# Nanobody design against a Nitrosopumilales histidine kinase domain protein

The target is a histidine kinase domain-containing protein from Nitrosopumilales, and the sequence used may be a single domain of it.

Target sequence: MPTADVKISCDPIRMTLVFTNLLTNAIDAINGSGAISVKVKQTKNKIIIDFENSGPTIPQDIMEKIFDPLFTTKSNGTGLGLPTCKKIVRQHNGDISVKNNPTTFTIELPQ

The site considered here comprises a helical stretch from T16 to I30, the loop residue G32, and strand residues I36, V38 and K39.

Starting nanobody (VHH): EVQLVESGGGLVQAGGSLRLSCVASGITISNDLLAWYRQPPGNERDWVATIYKGYEVYADSVKGRFTVSRDNAKNTLYLQMNSLEPEDTATYYCWDQRAGIWGQGTLVTVSS

Structure prediction before any mutation:
Amino acid sequence: MPTADVKISCDPIRMTLVFTNLLTNAIDAINGSGAISVKVKQTKNKIIIDFENSGPTIPQDIMEKIFDPLFTTKSNGTGLGLPTCKKIVRQHNGDISVKNNPTTFTIELPQ
Amino acid sequence: EVQLVESGGGLVQAGGSLRLSCVASGITISNDLLAWYRQPPGNERDWVATIYKGYEVYADSVKGRFTVSRDNAKNTLYLQMNSLEPEDTATYYCWDQRAGIWGQGTLVTVSS
Repeated sequence: MPTADVKISCDPIRMTLVFTNLLTNAIDAINGSGAISVKVKQTKNKIIIDFENSGPTIPQDIMEKIFDPLFTTKSNGTGLGLPTCKKIVRQHNGDISVKNNPTTFTIELPQ
Repeated sequence: EVQLVESGGGLVQAGGSLRLSCVASGITISNDLLAWYRQPPGNERDWVATIYKGYEVYADSVKGRFTVSRDNAKNTLYLQMNSLEPEDTATYYCWDQRAGIWGQGTLVTVSS
């Protein structure tokens, strides 16, 4: 009995752009010196992707603002920017967050 | 026009090795972010590895077993796959960020 593919409400092209943007940010943040880690974990309900880099910490006073479309620190000049990444992730019923020590951007997507 | 063409897939026994190639035509990929993705049967396309600005970044599931590289003279991206496992069975795609294009894919089947 053929089983129809279960369509996840995820646009692979747009999520590829978000994934690549965060990876580019991590690579650019270490500016030729440092370490990058990308970890993908799946649970029953979620896919969790961490983009970690050993680059400079994000100042506390802008931590809550870096995803705000009215606040810009120019991501790298070639990508979508963090506010656009948040928009796309939210359109897929996910969330994006950031922490320091080490600097880590995290995407959570429902499964 | 602009194309990415993967090759080198096939049937291999667990523990074996394969090298995939992705040849670009119509564009020069030498400075691009390039990636390998794979789509296991009946599943979504998963990230495998990326090469950009001299950095190679790998998914945890392939780290230490797979190596991504590029040969700018041949305008070609490679994926060396060692210690293959049945869970590596998938269609493998290359992707160029700047052009926004995917290849057609090459099937890798790993038998136990």

Numbering is sequential along each chain and follows no antibody scheme. All structures and binding outcomes below come from computation, and none has been measured. Each round makes a mutation in the template, meaning the best design so far, and is compared with it. The starting nanobody has no reliably modelled position on the target.

Round 1. Y52F, in CDR2 of the binder, is predicted to be deleterious. It keeps the aromatic ring and removes the hydroxyl. Neither version is placed on the target with confidence, so the loss cannot be traced to a contact.

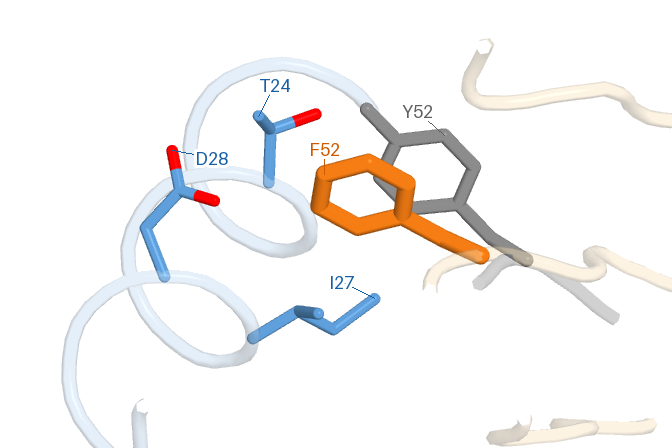
Y52F near target T24, I27 and D28, with the old side chain in gray, the new one in orange and target residues in blue. Each close-up shows one of several predicted models, with close polar atoms joined by dashes; the discussion ignores those that don't recur across predictions.

Round 2. Y52W ranks worse than the template. Tryptophan offers a larger aromatic surface with a different hydrogen-bonding geometry, but the binding mode stays uncertain and gives no explanation.

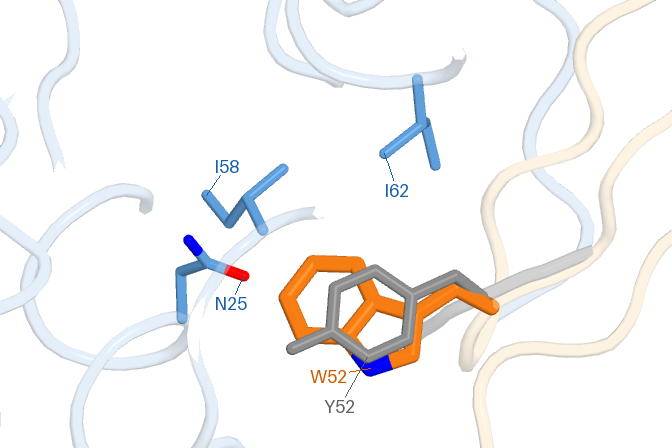
Y52W with target N25, I58 and I62, the old binder overlaid on the new pose.

Round 3. Y58Q, further along CDR2, is predicted to be neutral. The glutamine makes no consistent contact with the target, which fits a position that contributes little. The template keeps Y58.

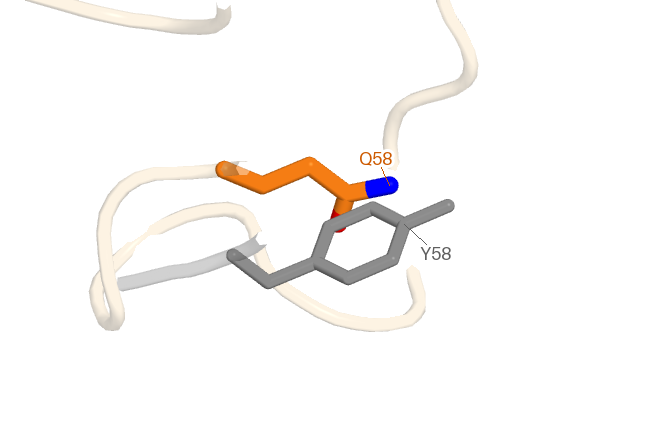
Y58Q, with no target residue near enough to draw.

Round 4. Q97F, in CDR3, is disfavored by the calculation. A polar amide gives way to a hydrophobic ring without producing a dependable pose, and the cause of the decline is unclear.

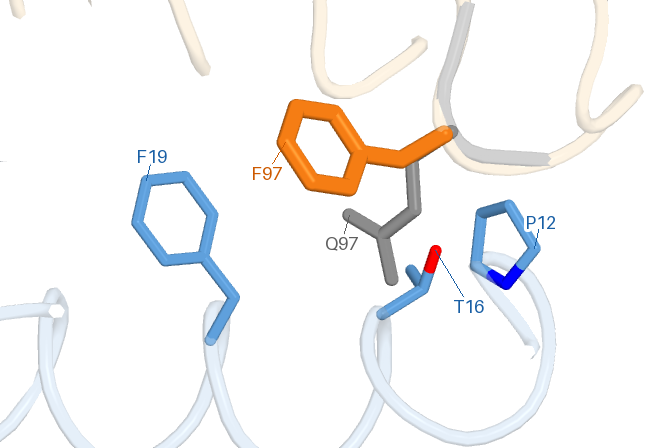
Q97F with target P12, T16 and F19, the old binder overlaid on the new pose.

Round 5. Y58S leaves predicted affinity about where it was and is not adopted. The pose remains unresolved. Since both serine and glutamine can stand in for tyrosine, the ring at 58 seems dispensable in this template.

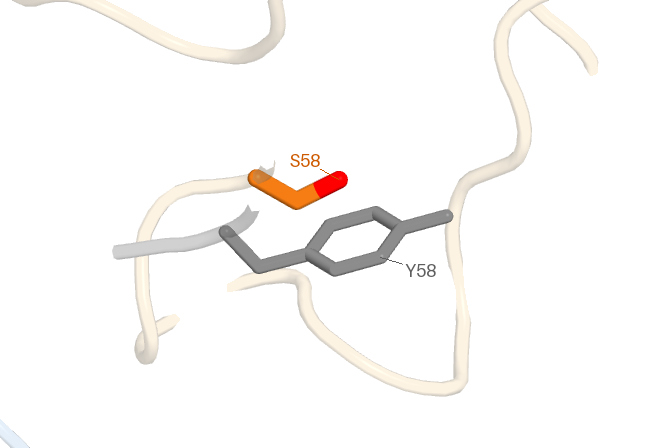
Y58S, with no target residue within drawing range.

Round 6. For Y52T the predicted effect is negative. Threonine keeps a hydroxyl, but on a short, branched side chain with far less reach. There is no trustworthy interface from which to read a reason.

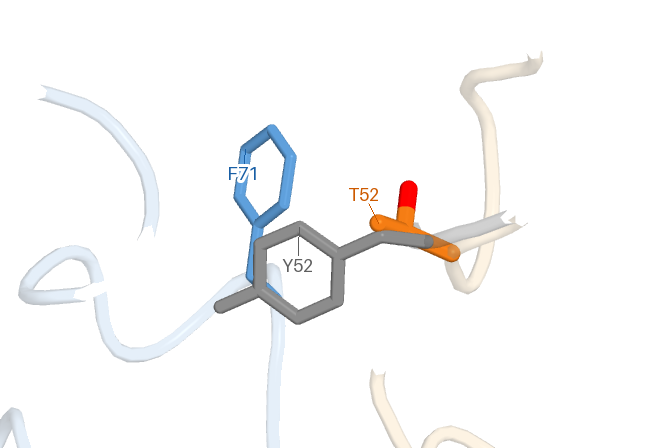
Y52T with target F71, the old binder overlaid on the new pose.

Round 7. With Y52K, predicted affinity decreases. A flexible, positively charged chain replaces the rigid ring, and the nanobody still has no settled position.

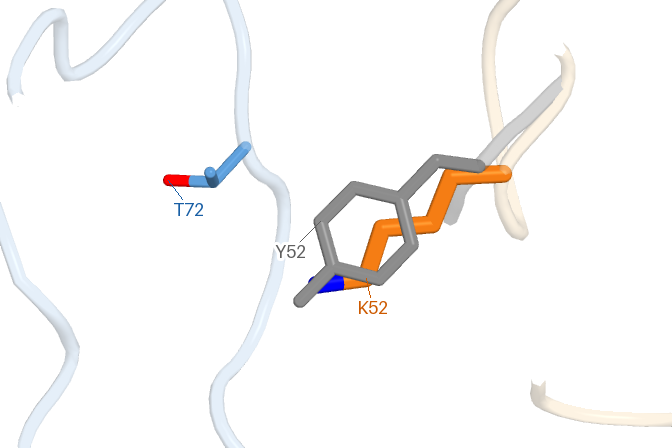
Y52K with target T72, the old binder overlaid on the new pose.

Round 8. Y52H ranks worse. Histidine is aromatic and can hydrogen bond, but is shorter than tyrosine. The uncertain pose again hides the cause, though the results so far suggest a specific preference for tyrosine.

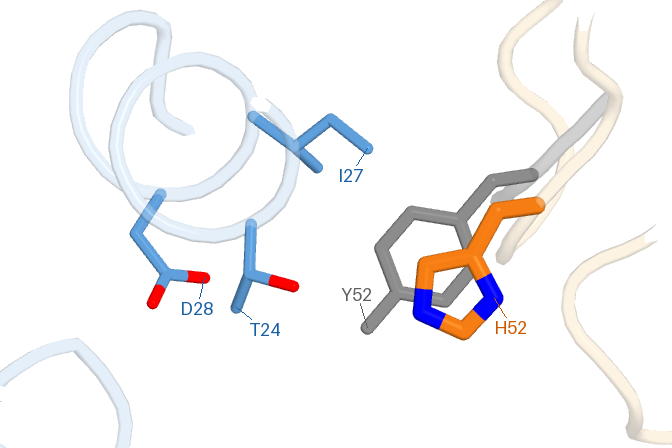
Y52H near target T24, I27 and D28.

Round 9. V57E, in CDR2, is predicted to be deleterious. It exchanges a small hydrophobic side chain for a carboxylate, which would be costly to bury, but neither model is firm enough to show such burial.

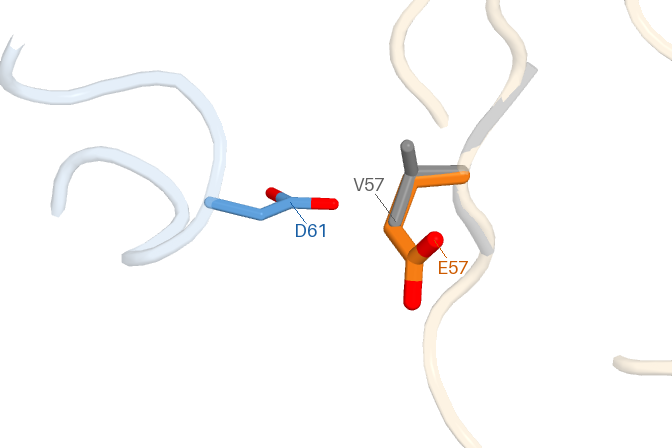
V57E with target D61, the old binder overlaid on the new pose.

Round 10. With E56I, also in CDR2, predicted affinity increases greatly, and the mutant becomes the template. The nanobody now has a defined pose: binder Y52 rests against target T24 and I27, binder K53 forms a salt bridge with target D28, and binder L33 meets target T20. I56 itself has no persistent contact with the target, so the effect appears indirect. Removing a negative charge may help, or the β-branched isoleucine may steady the CDR2 hairpin, but the contacts cannot decide this.

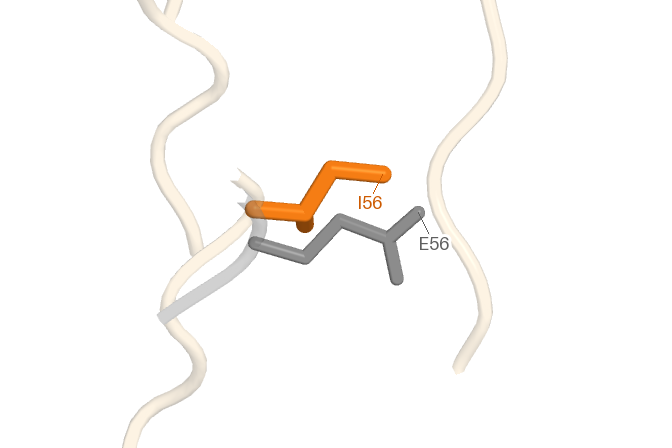
E56I, with no target residue close enough to show.

Round 11. Y52E ranks far worse than the new template. The tyrosine lay against target T24 and I27, and with glutamate the defined pose is lost. A carboxylate is probably a poor partner for that largely nonpolar patch, and may also be repelled by nearby target D28.

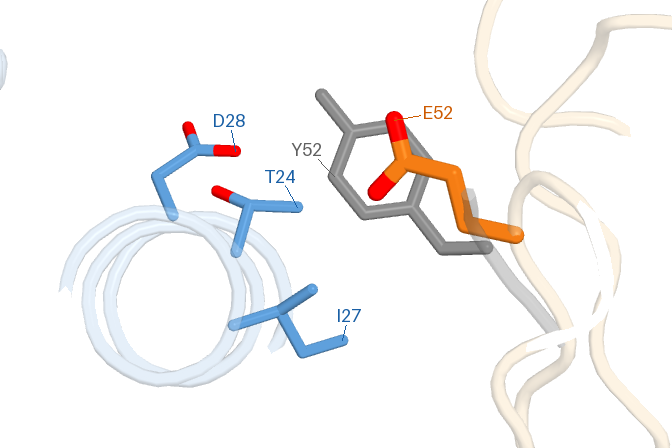
Y52E with target T24, I27 and D28, the variant overlaid on the earlier pose.

Round 12. K53H, in CDR2, is strongly disfavored by the calculation. The lysine paired with target D28, whereas the mutant cannot be placed reliably. Histidine is shorter and mostly uncharged at neutral pH, so it likely cannot sustain the salt bridge.

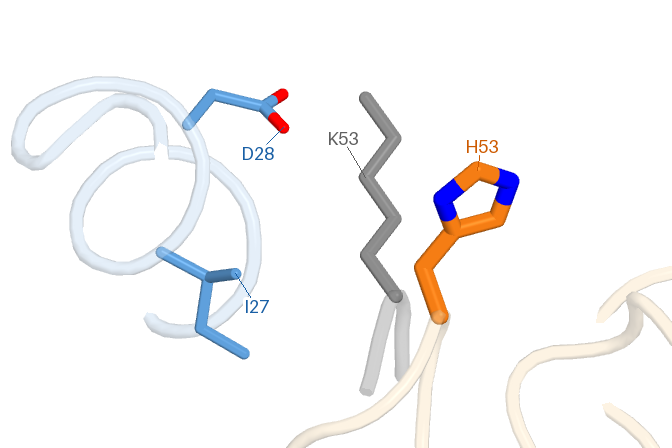
K53H with target I27 and D28, the variant overlaid on the earlier pose.

Round 13. L33D, in CDR1, has a large negative predicted effect. Leucine sat against target T20, and with aspartate the binding mode becomes uncertain. The likely cost is losing nonpolar packing while bringing a charge into the interface.

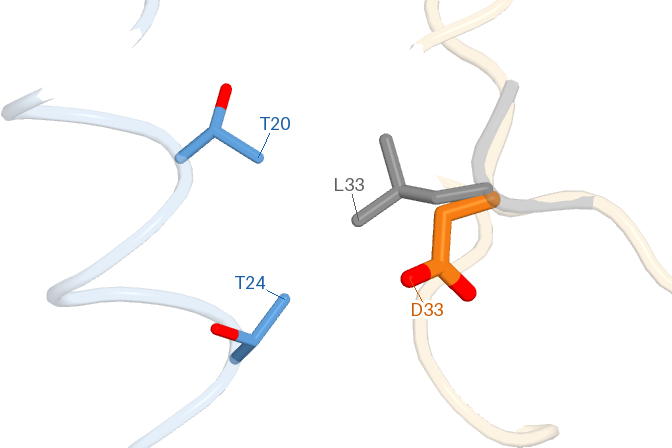
L33D with target T20 and T24, the variant overlaid on the earlier pose.

Round 14. L33I is predicted to be beneficial and joins E56I in the template. Where leucine touched target T20, isoleucine contacts target T24 and G77. Binder Y52 now also reaches target D28 and hydrogen bonds to it, and binder E44 gains a hydrogen bond to target S9. Isoleucine stays hydrophobic but branches closer to the backbone, which may let the nanobody seat better on the helix.

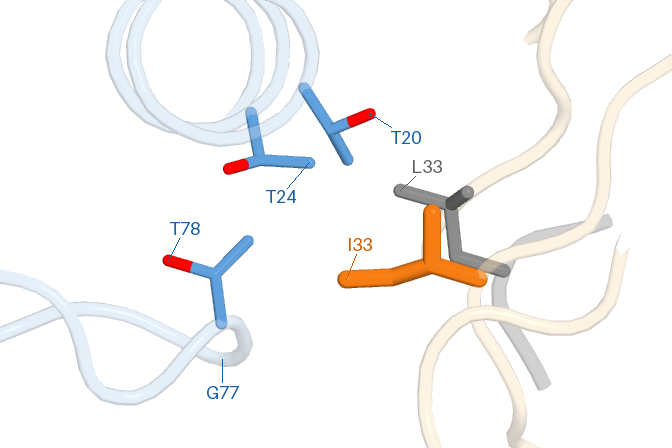
L33I with target T20, T24, G77 and T78.

Round 15. Predicted affinity decreases with Y52I. Isoleucine preserves the packing against target T24 and I27, but gives up both the contact and the hydrogen bond with D28. Elsewhere, binder I33 loses target T24, binder V57 loses target I27 and the E44–S9 hydrogen bond disappears, while binder Y37 picks up target T16. Hydrophobicity alone seems insufficient at 52. A need for both tyrosine's ring and its distal hydroxyl would fit every substitution tried here.

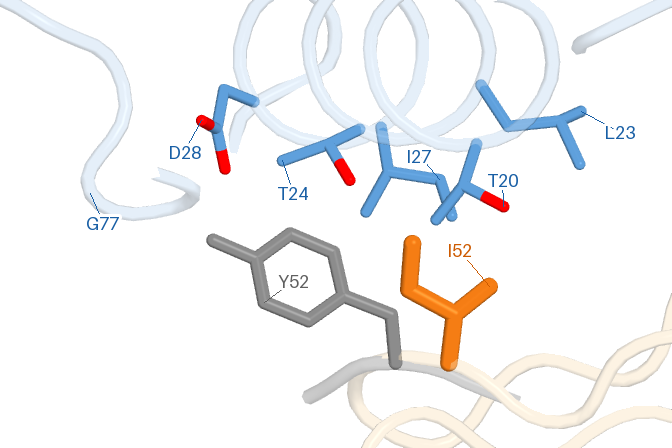
Y52I with target T20, L23, T24, I27, D28 and G77.

Round 16. W95F, in CDR3, ranks worse. Tryptophan covers target T16, L17 and T20, whereas phenylalanine reaches only T16 and L17, and binder V57 also loses target I36. Binder Y37 gains contact with T16, and binder Q97 meets L17 and hydrogen bonds to its backbone. These additions apparently do not make up for the smaller ring.

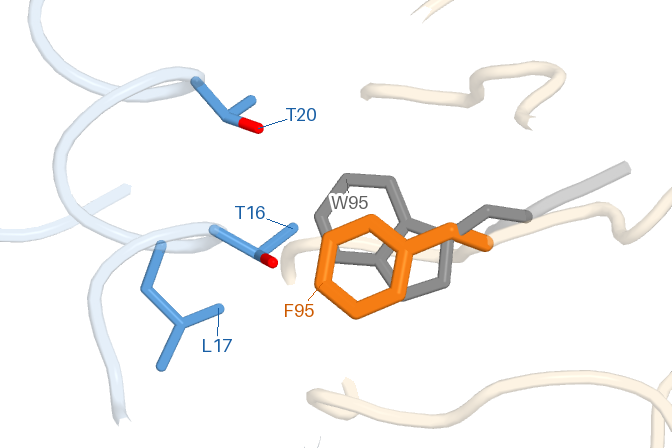
W95F with target T16, L17 and T20.

Round 17. The calculation disfavors W95Y. Tyrosine retains target T16 but loses L17 and T20, although binder Q97 now touches T20. Together with the phenylalanine result, this suggests that the broad indole is needed to span this turn of the target helix.

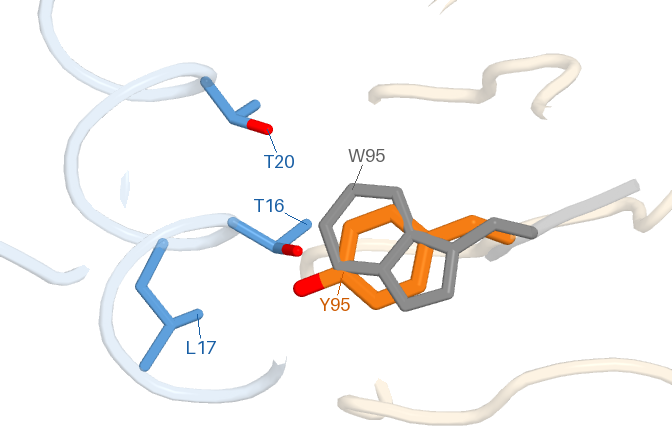
W95Y with target T16, L17 and T20.

Round 18. With Y55Q, in CDR2, predicted affinity increases, and the mutation is kept. Tyrosine lay against target I27, I30 and I36, while glutamine touches only I27. Binder E44 also loses its contact and hydrogen bond with target S9, and binder D46 parts from target K7. These losses do not explain the improvement. A slimmer, polar side chain may simply be easier to accommodate here.

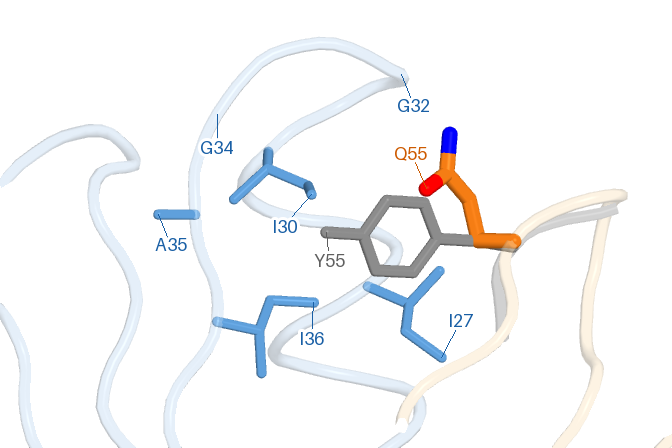
Y55Q with target I27, I30, G32, G34, A35 and I36.

The best design overall carries L33I, Y55Q and E56I. It ranks far better than the starting nanobody, and its predicted interface is of moderate confidence.

Final sequence: EVQLVESGGGLVQAGGSLRLSCVASGITISNDILAWYRQPPGNERDWVATIYKGQIVYADSVKGRFTVSRDNAKNTLYLQMNSLEPEDTATYYCWDQRAGIWGQGTLVTVSS

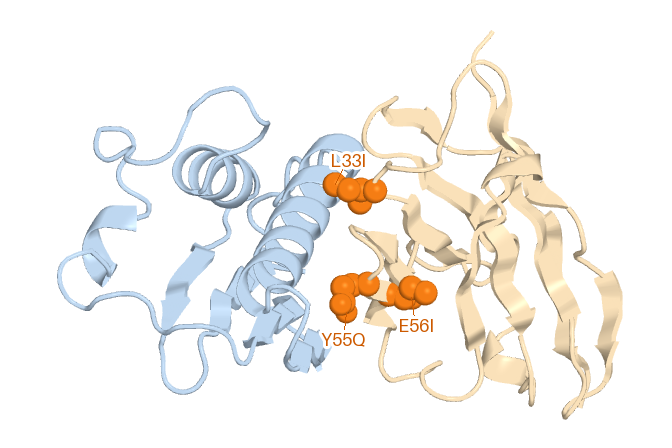
The whole final complex, with the target in pale blue, the binder in pale orange and side chains that differ from the start as orange spheres.

The predictions favor a binder that covers the target helix with hydrophobic and aromatic side chains and meets target D28 with polar ones. At one end of the helix, binder W95 spans T16, L17 and T20, and is preferred to smaller aromatics. At the other, binder Y52 lies across T24 and I27 and hydrogen bonds to D28, while the long, positive K53 forms a salt bridge with that same aspartate. Binder position 33, against T24, favors a nonpolar side chain, with isoleucine ahead of leucine.

Binder V57 adds nonpolar contact with target L23, I27 and I36. The modelled interface also includes binder W47 against F19, L23 and V38, binder T50 against L23, binder W102 against T16, and a salt bridge from binder D60 to target K39, although no mutation tests these positions.

The calculations also favor isoleucine over glutamate at binder position 56, despite its lack of steady target contact, and glutamine over tyrosine at 55, so more contact is not always better. They argue against acidic residues at 33, 52, 56 and 57, phenylalanine at 97 (tested only in the starting design), and giving up Y52, K53 or W95.